# Mutations in an antibody Fv designed against nuclear transport factor 2

Target, nuclear transport factor 2 of Schizosaccharomyces pombe: MADYNALATQFTQFYYQTFDSDRSQLSSLYREESMLSFEGAQLQGTKAIVEKLVSLPFQRVQHRISTLDAQPTGTTGSVIVMVTGELLLDEEQMAQRYSQVFHLVNNNGNYYVLNDLFRLNYG

Starting Fv, with heavy (HC) and light (LC) chains each numbered sequentially: VH: QVQLQQWGAGLLKPSETLSLTCAVYGGSIDGYILSWIRQPPGKGLEWIGEIFVPVPRNYNPSLKSRVTMSVDTSKNQFSLKVSSVTAADTAVYFCARNRSRSYEDIVWGKGTTVTVSS VL: QSVLTQPPSASGTPGQRVSISCSGSSSNIGRSRVWWYQQLPGTAPKLLIFSNDQRPSGVPDRFSGSKSGTSASLAISGLRSEDEADYYCAAYDSSESAIVFGTGTKVTVL

The two are predicted to dock like this:
């Protein structure tokens, strides 16, 4: 796939736009085999993942992408994406830095999240 | 201003395939969420589905087996097909475009009446 | 398939406040944002409220929204004759991965 960088950028922008607007709507991007590691806690399946995300203790959030790197994973057109960026939560004046990795599985040109690793950057 | 114009066959027989097209003027479909919603006569709104390349199509579970949505970027158009129609598919069909999942920027087409004869 | 429940009608006189309830569940309103549409006869819906309580540009501040638990409410203060329309709430249902609409409320200005 020659355009895996464009794909990863479009997907990640859609993902964060959805997250920041109404993160319950991310349910359509995960599957029962999907896994999320969120600050070390591991969850599997759409229901558990969405429950975790909606339970996060903030009402307003804005993701800002600082860097994005993408590579194909194998021969099926699947893509791994590494994102670094900033989160602005609720009324906080200082953004928190984060890293996130998406493994996007190709299903006939449509991509869903199979693996999702999220970490706040502490140092 | 962005405007959506929609068209398609308005009178169908049972078992035929409903086919509607929506064209976007004054803006792009690339990078936007594209939706179809319908409203049976005298009834409320029913979401049919949405498409955003490159994520999976997302269709109303009650219609999923009969619905196909597609995009033609070169024509700045997107389309809806509903197979095996019955009288229950009689409705006004609306297309819509938004970028935000908060829907603050949503723009609707004017609607197309589709009647499925008995 | 989930549906959001609204009263079928509501009415008031000019200048009054009218409230429209929207009742859902933990899989939709309980965990997602709510938006509201106004629909005049023969027209497409017009967005009135998004993100529970935000107004798009051009929507008067006499329209307000709120959400609590699994329910939401739209209030119209200073009711005017042009507010006579159908009103629909909407929310995402994460268990069905689908947008669900309310049953609709016809507002009549007396």
């Amino acid at each position: 796939m020659a355009d895996y960088n464009a794909l990863a950028t479009q997907f990640t922008q859609f993902y964060y736009q959805t997250f920041d607007s109404d993160r319950s709507q991310l349910s359509s991007l995960y599957r029962e085999e999907s896994m999320l590691s969120f600050e070390g806690a591991q969850l599997q399946g759409t229901k558990a993942i969405v429950e975790k995300l909606v339970s996060l203790p903030f009402q307003r959030v804005q993701h800002r992408i600082s860097t994005l790197d993408a590579q194909p994973t194998g021969t099926t057109g699947s893509v791994i994406v590494m994102v670094t960026g900033e989160l602005l939560l609720d009324e906080e004046q200082m953004a928190q830095r984060y890293s996130q990795v998406f493994h996007l599985v190709n299903n006939n040109g449509n991509y869903y999240v199979l693996n999702d690793l999220f970490r706040l950057n502490y140092g | 201003q962005v405007q959506l114009q929609q068209w398609g066959a308005g009178l169908l027989k049972p078992s035929e395939t409903l086919s509607l097209t929506c064209a976007v003027y004054g803006g792009s479909i690339d990078g936007y969420i594209l939706s179809w919603i319908r409203q049976p006569p005298g009834k409320g709104l029913e979401w049919i589905g949405e498409i955003f390349v490159p994520v999976p199509r997302n269709y109303n579970p009650s219609l999923k087996s009969r619905v196909t949505m597609s995009v033609d970027t070169s024509k700045n158009q997107f389309s809806l097909k509903v197979s095996s129609v019955t009288a229950a598919d009689t409705a006004v069909y609306f297309c819509a475009r938004n970028r935000s999942r908060s829907y603050e920027d949503i723009v609707w087409g004017k609607g197309t009446t589709v009647t499925v004869s008995s | 398939q989930s549906v959001l429940t609204q009263p079928p009608s509501a009415s008031g006189t000019p200048g009054q406040r009218v409230s429209i309830s929207c009742s859902g569940s933990s899989s939709n309103i309980g965990r997602s944002r709510v938006w509201w549409y106004q629909q005049l006869p023969g027209t497409a819906p017009k967005l009135l409220i998004f993100s529970n309580d935000q107004r798009p540009s051009g929507v008067p501040d006499r329209f307000s929204g709120s959400k609590s638990g699994t329910s939401a409410s739209l209030a119209i203060s200073g009711l005017r004759s042009e507010d006579e329309a159908d009103y629909y709430c909407a929310a995402y249902d994460s268990s069905e991965s689908a947008i669900v609409f309310g049953t609709g409320t016809k507002v009549t200005v007396l």

None of these binders has been made or assayed; all structures and binding effects are computed predictions.

(1) After HC Pro56Leu + LC Tyr92Phe, the binder is predicted to hold the target more tightly than the starting design does. HC residue 56 leaves target Asn110 and Tyr111 for Phe14, whose ring suits an aliphatic partner. LC Phe92 stays against target Ser24 and Gln25 but cannot hydrogen-bond to Ser27. Added nonpolar contact may outweigh the losses, although neither mutation is isolated. This variant becomes the template, the best design so far, on which further mutations are made.

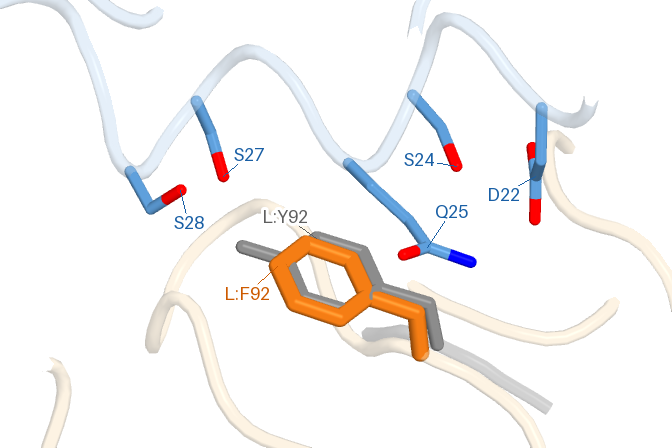
LC Tyr92Phe beside target Ser24, Gln25 and Ser27, with the old side chain gray, the new one orange and target residues blue. Only one of the repeated predictions is pictured each time, with dashes for its possible hydrogen bonds; the discussion ignores those that don't recur across predictions.

(2) Upon HC Phe52Val + Val55Ile + Ser100Gln + Arg101His, the complex is predicted to form less readily. HC Val52 still reaches target Phe14, and HC His101 adds hydrogen bonds to target Thr18 and Ser21, but LC contacts with target Val54 and Ser27 are reduced. Removing the aromatic ring at HC 52 may contribute, though the four effects cannot be separated. The template is kept.

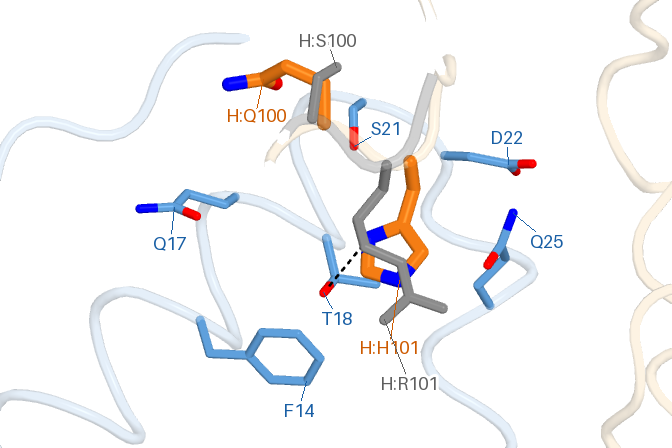
HC Ser100Gln + Arg101His near target Phe14, Gln17, Thr18, Ser21 and Gln25.

(3) Grafting LC Arg31Ile onto the template slightly improves its predicted grip on the target. Both side chains lie against target Ser24 and Val54, and a compact hydrophobic residue plausibly suits that valine better than a flexible, charged one. The mutation joins the template.

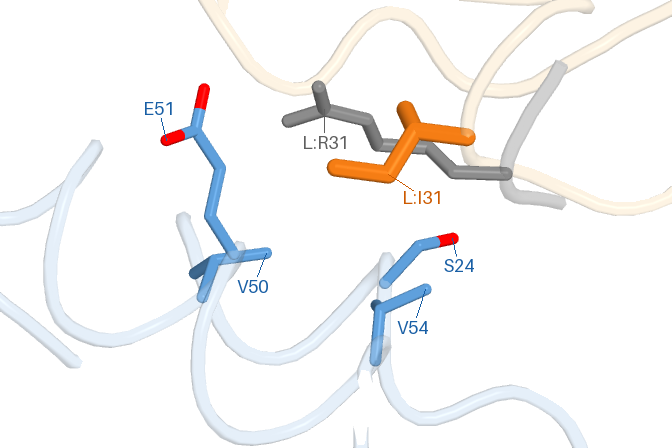
LC Arg31Ile with target Ser24, Val50, Glu51 and Val54.

(4) After HC Phe52Tyr, the modelled binder holds on about as tightly as the template. Either ring rests against target Phe14, and the added hydroxyl finds no hydrogen-bond partner on the target. The mutation is not retained.

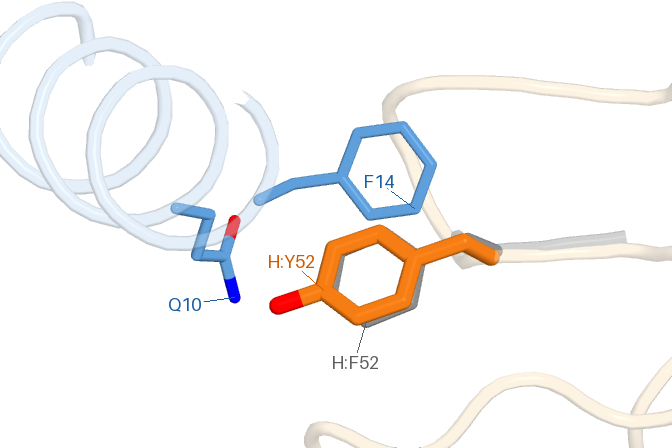
HC Phe52Tyr beside target Gln10 and Phe14.

(5) Upon HC Val55Ile, the complex is expected to form about as readily as before. Isoleucine preserves the packing with target Phe11 and Phe14 and the main-chain hydrogen bond to target Tyr111. Its extra carbon reaches no new partner, and the template stands.

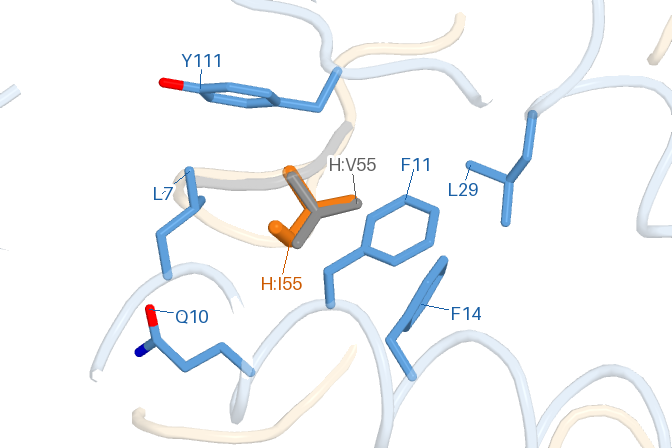
HC Val55Ile among target Phe11, Phe14 and Tyr111.

(6) Grafting LC Ser32Tyr + Phe92Asn onto the template greatly loosens its predicted grip. In the template, LC Ser32 grazes target Asp22 and Ser24, while LC Phe92 covers target Ser24 and Gln25. The variant cannot be placed reliably, so its contacts are unknown. Added bulk at LC 32, loss of the ring at LC 92, or both may be responsible, and the pair is discarded.

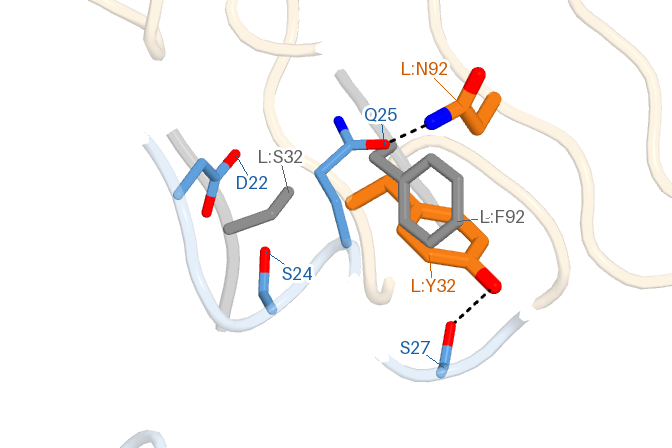
LC Ser32Tyr + Phe92Asn with target Asp22, Ser24, Gln25 and Ser27.

(7) After HC Asn58Leu, the binder is computed to hold on about as tightly as the template. Leucine turns a marginal contact with target Ser28 into closer packing, but LC Ser94 and Ser97 lose their hydrogen bonds to target Ser27. These changes may cancel, and the template keeps asparagine.

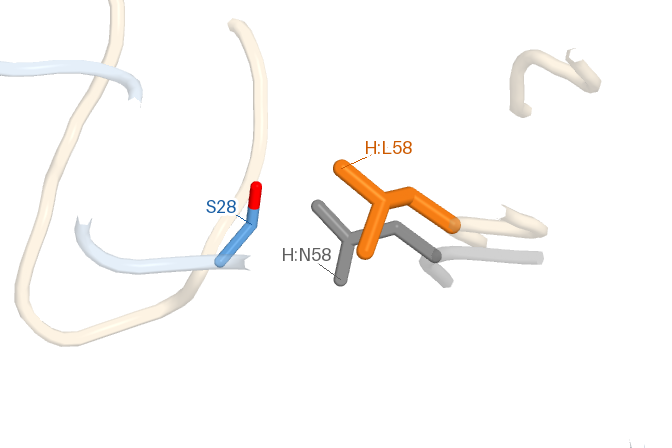
HC Asn58Leu next to target Ser28.

(8) Upon HC Val53Gln + Arg57Asn, the modelled complex forms about as readily as before. HC residue 53 remains at the fringe of target Gln10. HC Asn57 gives up the arginine's hydrogen bond to the backbone of target Gly109 but keeps a main-chain bond to target Asn110, suggesting that the long side chain is dispensable. Neither mutation is kept.

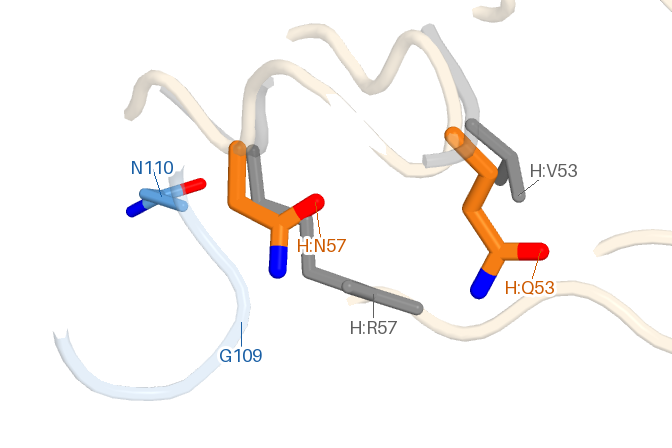
HC Val53Gln + Arg57Asn with target Gly109 and Asn110.

(9) Grafting HC Phe52Tyr + Ser100Thr onto the template leaves its predicted grip essentially unchanged. HC Tyr52 again meets target Phe14, and HC Thr100 only brushes target Ser21, much as serine brushes Gln17 and Ser21. These conservative exchanges add little direct contact and are set aside.

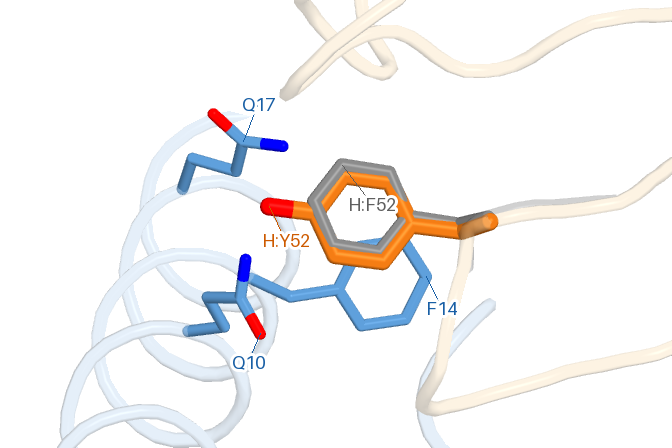
HC Phe52Tyr near target Gln10, Phe14 and Gln17.

(10) After LC Arg33Lys + Phe92Tyr, the binder is expected to hold on about as tightly as the template. Lysine keeps a positive charge beside target Asp22 and the hydrogen bond to the backbone of target Ser21. LC Tyr92 restores the bond to target Ser27 with no evident benefit. The template is unchanged.

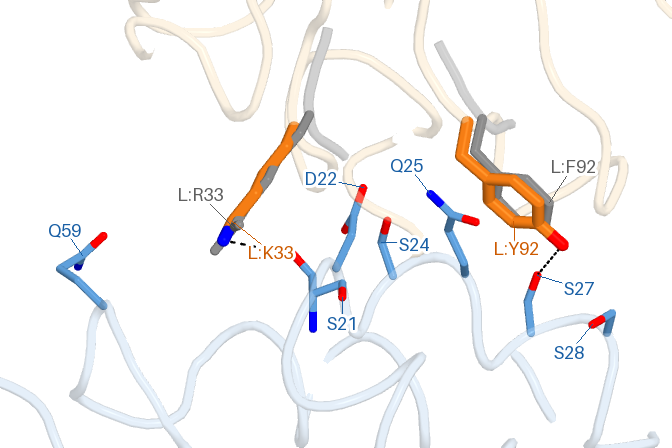
LC Arg33Lys + Phe92Tyr with target Ser21, Asp22, Ser24, Gln25 and Ser27.

(11) Upon LC Ser97Pro, the complex is predicted to form about as readily as before. Serine hydrogen-bonds to target Ser27 and sits against Ser28, whereas proline only skims both. LC Ser94 also loses its bond to target Ser27, so these polar contacts appear to contribute little. Serine stays in the template.

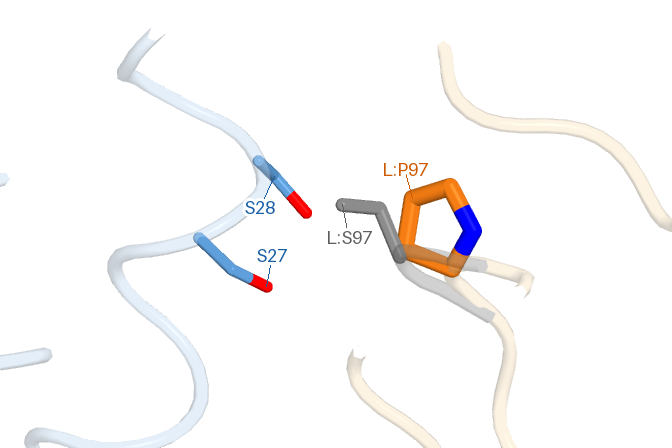
LC Ser97Pro beside target Ser27 and Ser28.

(12) Grafting HC Phe52Tyr + HC Val55Ile + LC Ile31Val + LC Ser97Asp onto the template leaves its computed grip about the same. HC Tyr52 gains a hydrogen bond to the backbone of target Gln10, and HC Ile55 trades packing with target Phe14 for Leu7 and Tyr111. LC Val31 loses target Val54, while LC Asp97 reproduces the serine's contacts. Gains and losses may balance, and the set is not adopted.

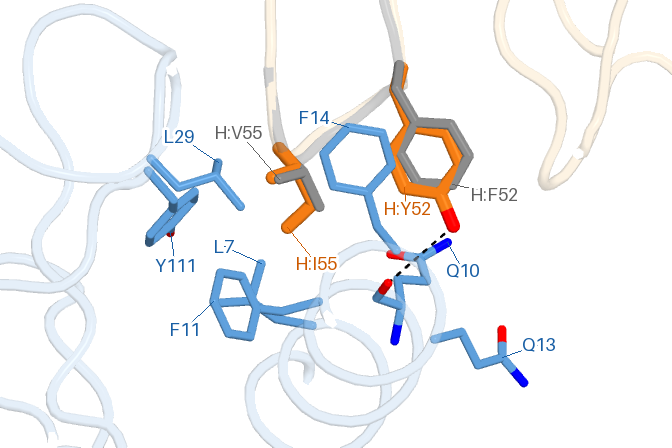
HC Phe52Tyr + Val55Ile among target Leu7, Gln10, Phe11, Phe14 and Tyr111.

(13) After LC Arg33Lys alone, the predicted hold is about as tight as that of the template, which is kept. Lysine again matches the arginine's contacts with target Ser21 and Asp22. Read with variant 10, this suggests that phenylalanine and tyrosine are also nearly interchangeable at LC 92.

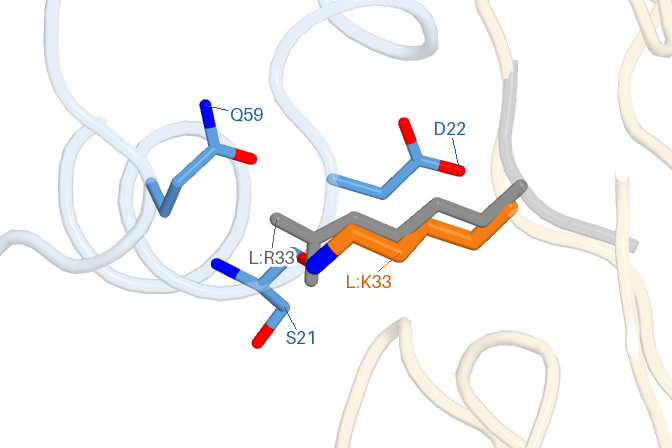
LC Arg33Lys with target Ser21, Asp22 and Gln59.

(14) Upon HC Arg99Asn + Ser102His, the complex is predicted to form far less readily. HC residue 99 loses a faint contact with target Gln17, and HC residue 102 remains marginal to target Ser21, which hardly explains the effect. Between them, however, HC Arg101 loses its packing with target Thr18 and its hydrogen bonds to Gln25. One or both original residues may therefore support the conformation of CDR-H3, and both are retained.

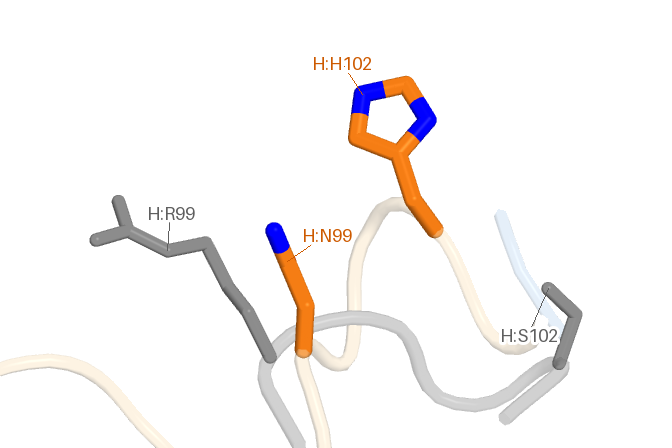
HC Arg99Asn + Ser102His, with the template superposed on the variant's pose and no target residue near enough to draw.

(15) Grafting HC Phe52Tyr + HC Val55Ile + HC Ser100Thr + LC Ile31Val onto the template slightly improves its predicted grip. HC Tyr52 and Ile55 both add contact with target Gln10 while keeping Phe14, and the backbones of HC Val53 and Arg101 gain hydrogen bonds to target Gln10 and Gln17, respectively. HC Thr100 remains peripheral, and LC Val31 keeps target Val54 but not Ser24. The HC mutations are neutral in variants 4, 5 and 9, so the gain may arise from small effects combined. All four enter the template.

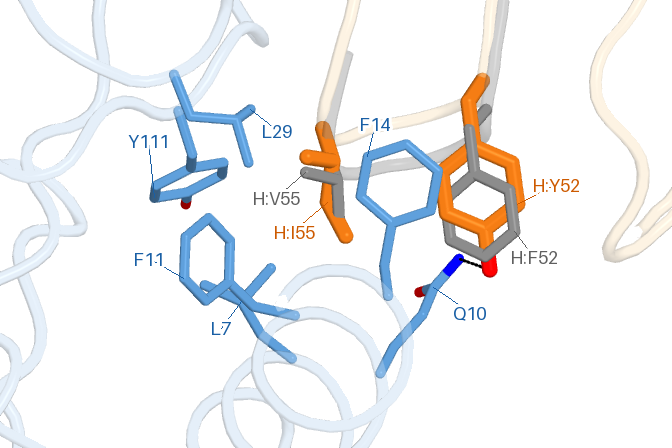
HC Phe52Tyr + Val55Ile with target Gln10, Phe11, Phe14 and Tyr111.

(16) After LC Phe92Glu, the binder is predicted to hold on far more loosely than the template. No dependable binding pose emerges, so the new contacts cannot be described. Glutamate removes the ring lying against target Ser24 and Gln25 and introduces a charge that is probably costly to bury. The mutation is rejected.

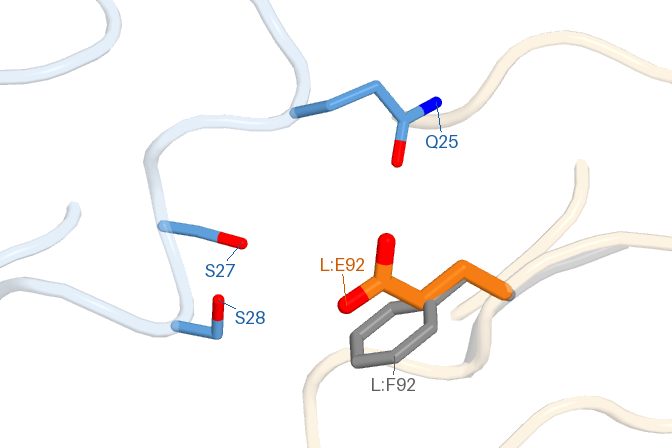
LC Phe92Glu near target Gln25, Ser27 and Ser28, with the template superposed on the variant's pose.

(17) Upon LC Ser32Leu, the modelled complex forms far less readily. The serine hydrogen-bonds to target Ser24 in this template, whereas leucine lies against target Gln25 and the binder shifts. HC Val53 and Ile55 lose their contacts with target Gln10, and HC Arg101 leaves target Phe14, although other HC contacts appear. Consistent with variant 6, the site may lack room for a large side chain. Serine is kept.

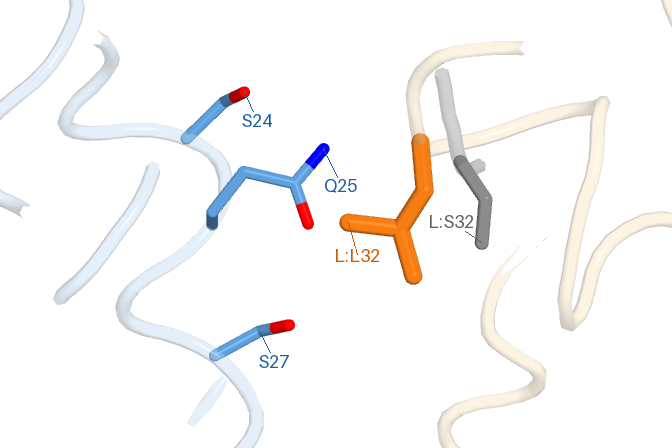
LC Ser32Leu near target Ser24, Gln25 and Ser27, with the template superposed on the variant's pose.

The best design overall is variant 15, which has a confidently modelled interface and is predicted to bind far better than the starting Fv. It carries HC Phe52Tyr + Val55Ile + Pro56Leu + Ser100Thr and LC Arg31Val + Tyr92Phe.

Final sequence: VH: QVQLQQWGAGLLKPSETLSLTCAVYGGSIDGYILSWIRQPPGKGLEWIGEIYVPILRNYNPSLKSRVTMSVDTSKNQFSLKVSSVTAADTAVYFCARNRTRSYEDIVWGKGTTVTVSS VL: QSVLTQPPSASGTPGQRVSISCSGSSSNIGVSRVWWYQQLPGTAPKLLIFSNDQRPSGVPDRFSGSKSGTSASLAISGLRSEDEADYYCAAFDSSESAIVFGTGTKVTVL

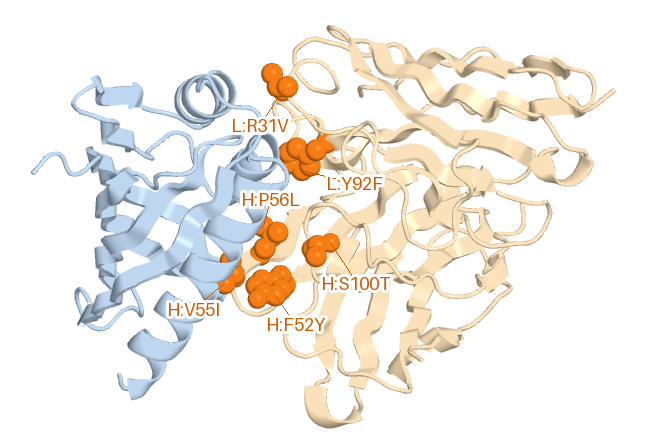
The final complex, with the target pale blue, the binder pale orange and side chains that differ from the start as orange spheres.

The predictions favor a binder that surrounds target Phe14, and neighboring Gln10 and Phe11, with nonpolar groups: an aromatic ring at HC 52 and branched aliphatic side chains at HC 33, 55 and 56. HC Arg101 spans target Phe14, Gln17, Thr18 and Gln25, and HC Tyr103 also hydrogen-bonds to that Gln25. On the LC, they favor a compact hydrophobic residue at 31 facing target Val54, a small polar serine at 32, arginine or lysine at 33 beside target Asp22, and phenylalanine or tyrosine at 92 over target Ser24 and Gln25. Hydrogen bonds to target Ser27 appear to matter less. The changes to avoid, by these predictions, are bulk at LC 32, a nonaromatic polar or charged residue at LC 92, and joint replacement of HC Arg99 and Ser102, however slight their own side-chain contacts look.